# Minibinder design against a DUF1330 protein

A surface rich in alanine gives a binder little to grip, because its short side chains offer small hydrophobic patches and no hydrogen-bonding groups. That is the problem posed by this largely helical site on a DUF1330 domain-containing protein from Methylorubrum extorquens, where leucines and charged residues stand among the alanines. All structures here come from modelling, and the effects on binding are computed from those models rather than measured.

Target sequence: MAKGFWIVRVDVSDAEAYKAYAAANGAAFARFGGRFLVRGGAFEAVAGQARARNVIVEFPSYDDALACWNSDLYQSARALQKGGAEADILVIEGYDGPQPVVSEPSPMPGTASE

Starting 64-residue minibinder: SNNPSRRELMIEFIEVLGREFQEARRAGDTEWAAQIEAQLIALLRKYGKDDPVINAMLKEWLAQ

Backbone model:
Amino acid sequence: MAKGFWIVRVDVSDAEAYKAYAAANGAAFARFGGRFLVRGGAFEAVAGQARARNVIVEFPSYDDALACWNSDLYQSARALQKGGAEADILVIEGYDGPQPVVSEPSPMPGTASE
Amino acid sequence: SNNPSRRELMIEFIEVLGREFQEARRAGDTEWAAQIEAQLIALLRKYGKDDPVINAMLKEWLAQ
């Protein structure tokens, strides 16, 4: 089963409110198996615009990730930072398919680069 | 206007967490109940000294 993820990009305008939210959100992540892969780490905006803080949370499945977002546990914690942060958040399904590999050159001509 | 204060939002969060604690114990989910208990204790340490209502709420949930 593919993992589920939150990709969170956030600008914090009220650090005290956000700290309260961050202290509260652990129950929801624990309930739904959320695991931080990225938590406000150093970054470079190598193309386009980035928000100041970036977070990735992994869940056992897309359904778990979505259930966490919709839960009273998470939403009551998130309310603590209301008006103190602006975020772009998505819940997204992971990829379990094959990874890109270097293969032997094909004799077939003419595929477009991606 | 009609927006609840930070304190009211914390009280609401504590109520949600407390109901989750009660449900975990009633269902016999001892591991989940222990995780919630740890968070209730952490909130008591962080907010309980400075807010008597929050202190009383957290102690009441922890005593059940």

Each variant makes one edit to the template, the best design so far, and is compared with it. Edited positions always belong to the binder.

Variant 1. L17→F enlarges a helix 1 leucine that only grazes target A27 and L73. Predicted affinity falls sharply. The ring packs against both residues, but binder W32 loses target A30 and binder Q39 loses two hydrogen bonds to the target backbone. The extra bulk probably displaces neighbouring helix 2.

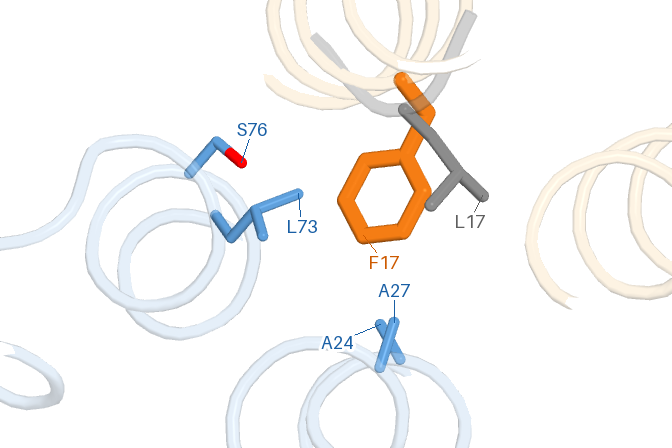
L17→F near target A24, A27, L73 and S76, with the old side chain gray, the new one orange and target residues blue. Here and below, any dashes link polar atoms that lie close in one sampled model; the description keeps to bonds found in a majority of the models.

Variant 2. F13→W replaces the helix 1 ring that lies against target A24, S76 and A77. The variant is predicted to bind worse. Tryptophan keeps those partners and adds L80, while binder R6, W32 and Q39 each lose a contact, suggesting that the larger ring fits at its neighbours' expense.

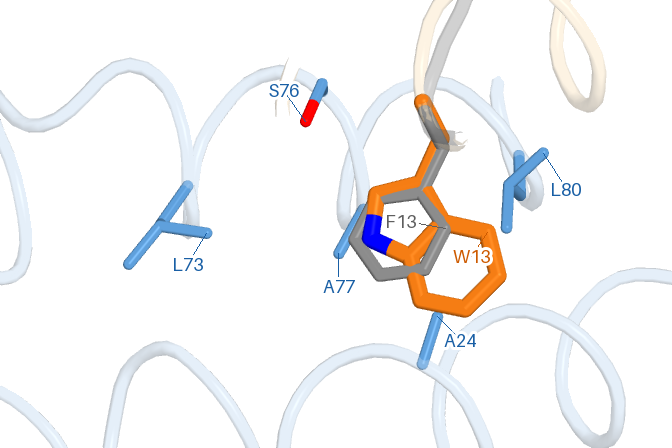
F13→W with target A24, L73, S76, A77 and L80.

Variant 3. Y47→M changes a helix 2 tyrosine that just brushes target A20. The edit is predicted to be neutral and is not kept. Methionine makes no lasting contact with the target, and a few contacts elsewhere lapse without evident cost. The tyrosine seems to contribute little.

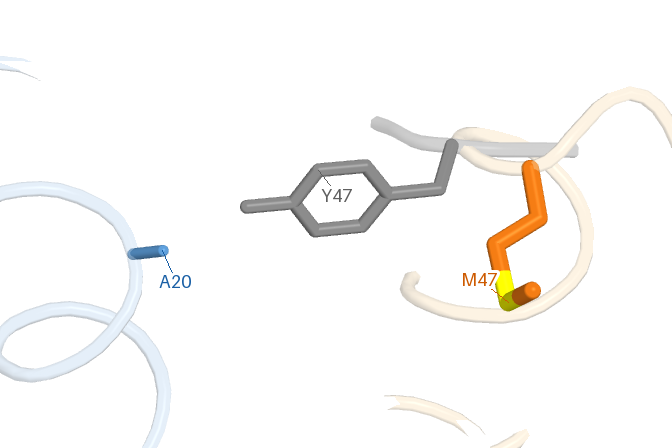
Y47→M beside target A20.

Variant 4. Q39→F replaces a helix 2 glutamine that rests on target A27 and hydrogen-bonds to the backbone of A23, A24 and A27. Predicted affinity rises, and this variant becomes the template. The ring covers target G26, A27 and A30, while binder W32 gives up A27. Glycine and alanines leave a flat, nonpolar patch that plausibly suits a phenyl ring better than an amide, since helical backbone groups already have hydrogen-bond partners.

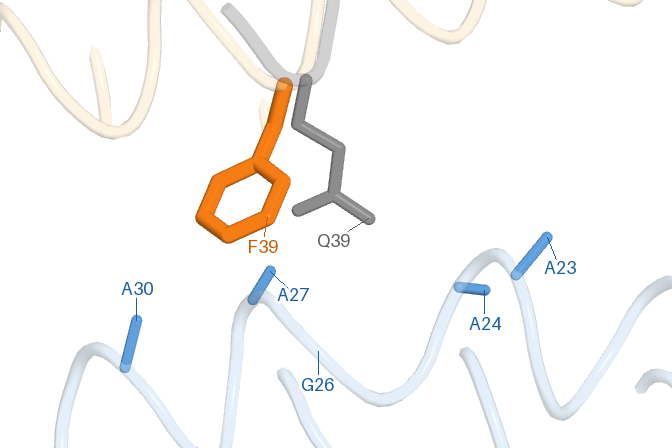
Q39→F with target A23, A24, G26, A27 and A30.

Variant 5. M10→Y puts a ring in place of the helix 1 methionine that leans on target L80. The edit is predicted to be strongly deleterious. Tyrosine keeps L80 and reaches A20, but binder F39 loses target G26 and A30. A broad, rigid side chain here may tilt the binder away from that patch.

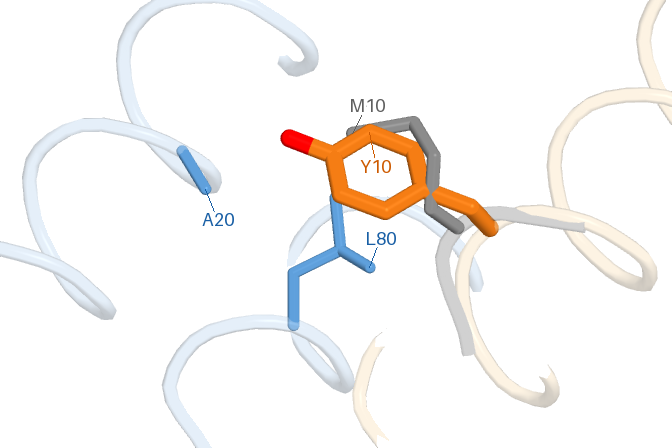
M10→Y with target A20 and L80.

Variant 6. F13→L shrinks the side chain that spans target A24, S76 and A77. The variant is predicted to bind much worse. Leucine retains only S76. Although hydrophobic, it apparently lacks the reach to bridge the two target helices.

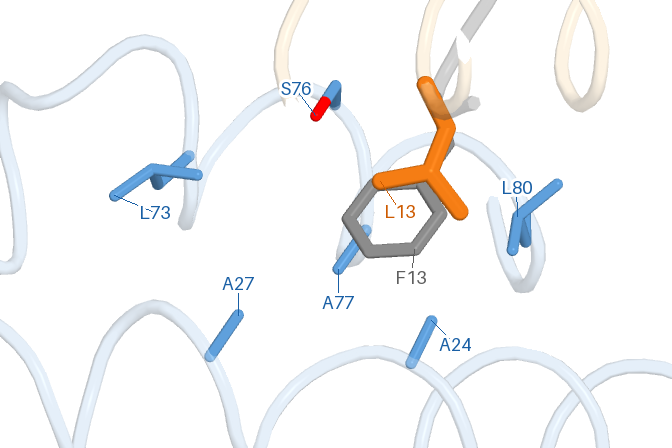
F13→L with target A24, A27, L73, S76, A77 and L80.

Variant 7. M10→K introduces a charge where methionine packs against target L80. Predicted affinity is essentially unchanged, so methionine stays. Lysine meets L80 as well, probably using its hydrocarbon stem while its charged tip stays in water.

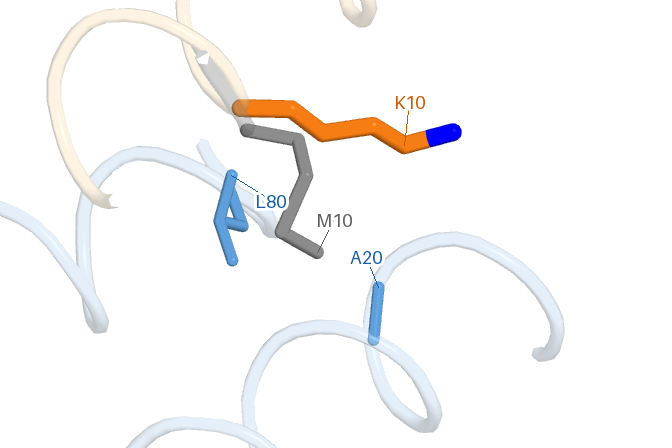
M10→K with target A20 and L80.

Variant 8. L17→F is tried again, now alongside F39, at the leucine that lightly touches target A27 and L73. Predicted affinity again falls steeply. The ring engages both residues, but binder L9, W32 and F39 lose target L80, A30 and G26, respectively. A similar result on two templates supports the inference that this space is too tight for a ring.

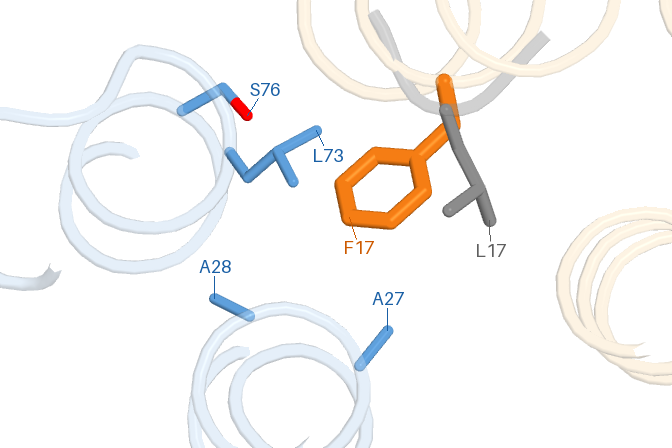
L17→F with target A27, A28, L73 and S76.

Variant 9. F39→Y adds a hydroxyl to the ring covering target G26, A27 and A30. The edit is predicted to be deleterious. Tyrosine still lies on G26 and A27 and hydrogen-bonds to their backbone, but it leaves A30, and binder W32 leaves target L73. The new bonds may not repay the lost packing and the cost of removing water from the hydroxyl.

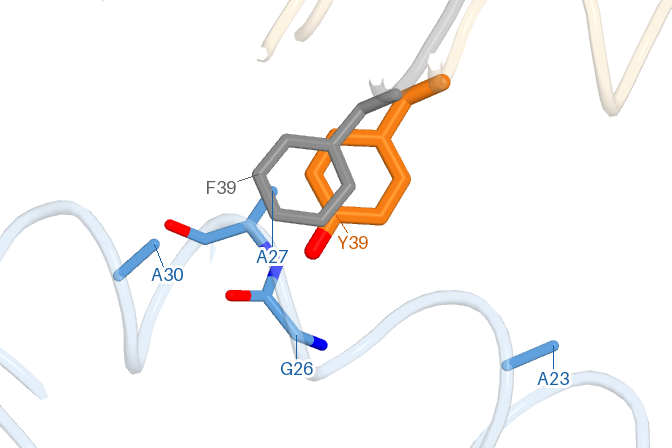
F39→Y with target A23, G26, A27 and A30.

Variant 10. M10→S shortens the side chain that reaches target L80. The variant is predicted to bind far worse. Serine hardly reaches the leucine. Taken with the tyrosine and lysine results, this suggests that position 10 needs a long, slender, flexible side chain.

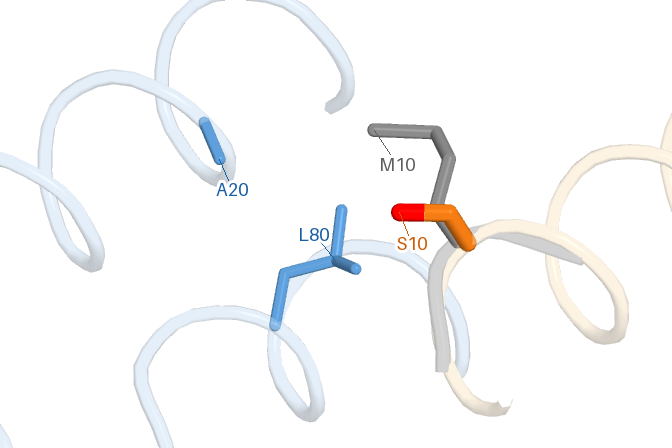
M10→S with target A20 and L80.

Variant 11. F39→N exchanges the ring on target G26, A27 and A30 for a short amide. The edit is predicted to be neutral, and the template keeps F39. Asparagine only skims A27, and binder W32 regains that alanine while losing L73. The contacts do not readily explain why losing the ring costs so little. Its packing may be only part of the advantage over glutamine, with a short polar group tolerated because it stays back from the surface.

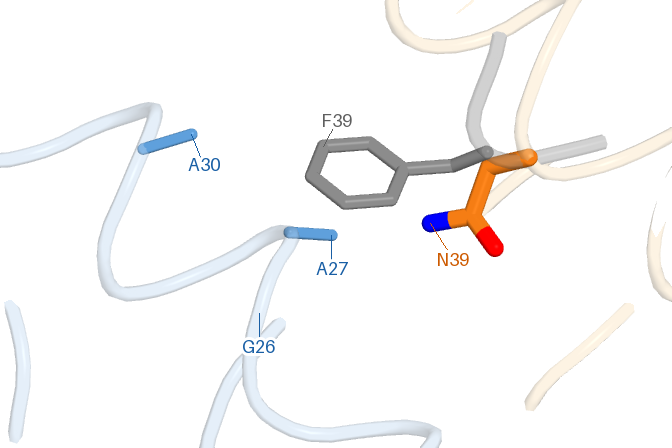
F39→N with target G26, A27 and A30.

Variant 12. F13→Y adds a hydroxyl to the ring seated on target A24, S76 and A77. Predicted affinity holds about level, and F13 is retained. Tyrosine preserves all three contacts, hydrogen-bonds to the A24 backbone and touches L80, which binder L9 releases. A single six-membered ring appears to be what matters, with no net gain from the hydrogen bond.

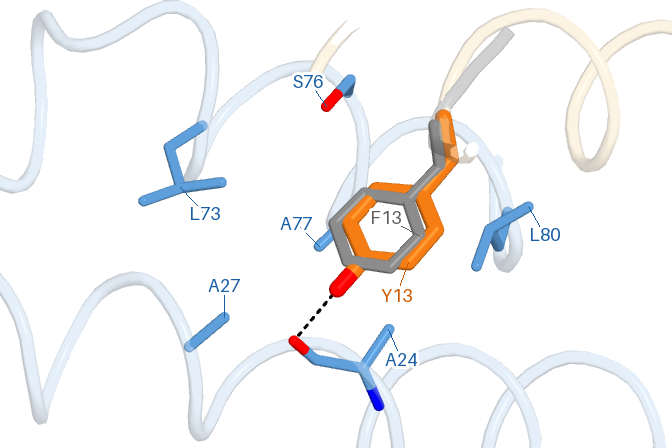
F13→Y with target A24, A27, L73, S76, A77 and L80.

Variant 13. I36→A trims a helix 2 isoleucine that has no persistent contact with the target. The edit is predicted to be beneficial and joins F39 in the template. Alanine does not engage the target either, but binder R6 gains target A20, F13 gains L73 and L17 settles onto A27, while binder V16 loses target S76. The effect is presumably indirect, with less bulk letting the binder sit closer to the shallow surface.

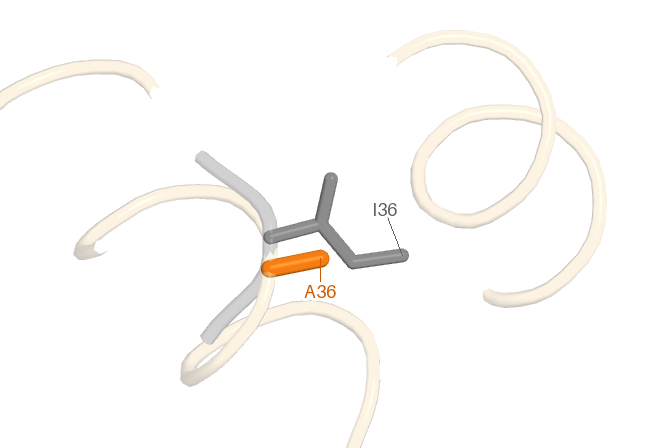
I36→A, with no target residue near enough to be drawn.

Variant 14. L17→I moves the branch point of the leucine that now packs against target A27 and L73. The variant is predicted to bind worse. Isoleucine holds L73 but misses A27. Binder R6 trades packing on target E16 and A20 for a hydrogen bond to the L80 backbone, and binder L9 loses L80. The two side chains are the same size, so shape is the likely cause.

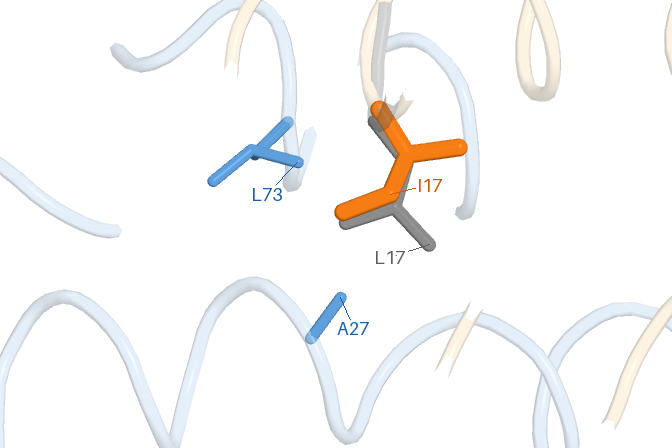
L17→I with target A27 and L73.

Variant 15. D29→S removes the charge from a loop aspartate in glancing contact with target R31. The edit is predicted to be neutral and is not carried forward. Serine has no stable contact with the target, which suggests that the aspartate's nearness to the arginine adds little.

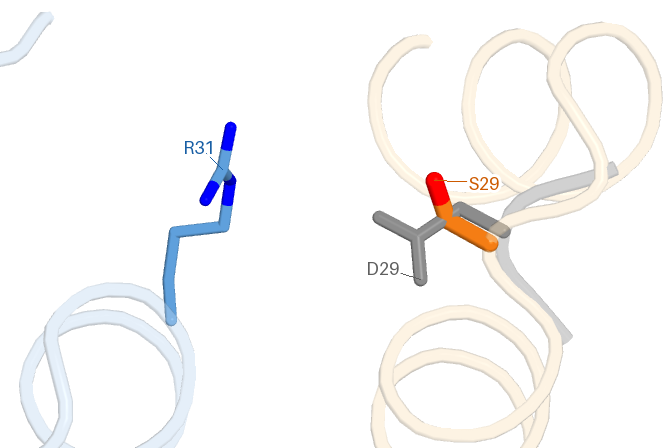
D29→S beside target R31.

Variant 16. F39→Q restores the original glutamine in place of the ring on target G26, A27 and A30, now with A36 present. Predicted affinity drops sharply. Glutamine touches only A27 and does not recover its backbone hydrogen bonds, while binder R6, L17 and W32 each lose a contact. Unlike asparagine, it may be long enough to push a polar group against the nonpolar patch.

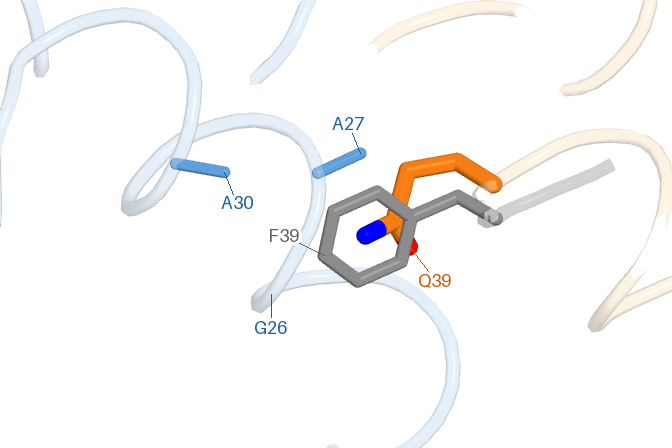
F39→Q with target G26, A27 and A30.

Variant 17. L17→K places a charged side chain where leucine meets target A27 and L73. The edit is predicted to be severely deleterious. The modelling finds no reliable binding arrangement, so no new contacts can be assigned. One plausible reason is that the charge would be buried among nonpolar groups.

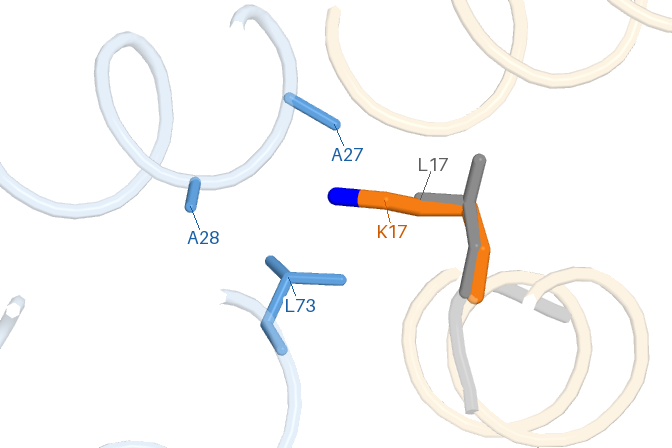
L17→K laid onto the template's pose, with target A27, A28 and L73.

The best design overall is variant 13, which carries Q39→F and I36→A. It is predicted to bind far better than the starting design, and its interface is modelled with confidence.

Final sequence: SNNPSRRELMIEFIEVLGREFQEARRAGDTEWAAQAEAFLIALLRKYGKDDPVINAMLKEWLAQ

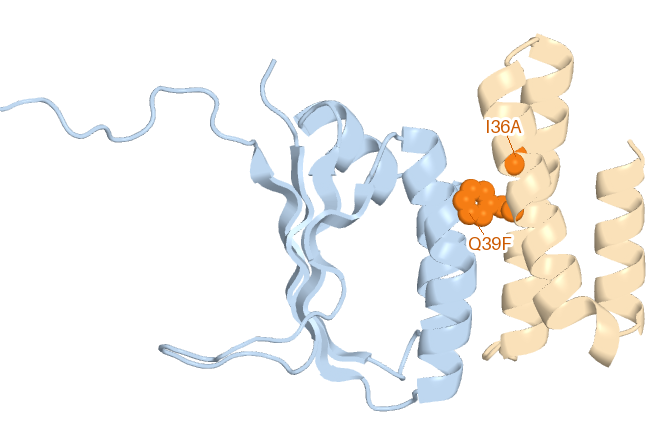
The final complex, with the target pale blue, the binder pale orange and the side chains that differ from the start as orange spheres.

The predictions favor close nonpolar packing with carefully sized side chains. On binder helix 1, position 13 wants phenylalanine or tyrosine over target A24, S76 and A77. Position 17 wants leucine against target A27 and L73, and position 10 wants a long, flexible chain such as methionine or lysine on target L80. On helix 2, they favor alanine over isoleucine at 36, and phenylalanine at 39 over target G26, A27 and A30, although asparagine there did about as well before position 36 was trimmed.

In the model, binder L9, V16, W32 and K46 add further packing, and salt bridges join binder R6 to target D14 and binder E20 to target R31. None of these positions was edited, so their importance is untested. Binder positions 29 and 47 each tolerate the one edit tried.

The predictions argue against tyrosine or serine at 10, tryptophan or leucine at 13, phenylalanine, isoleucine or lysine at 17, and glutamine or tyrosine at 39. They show no net gain from added hydrogen bonds to the target backbone, and they favor side chains that cover the alanines without displacing their neighbours.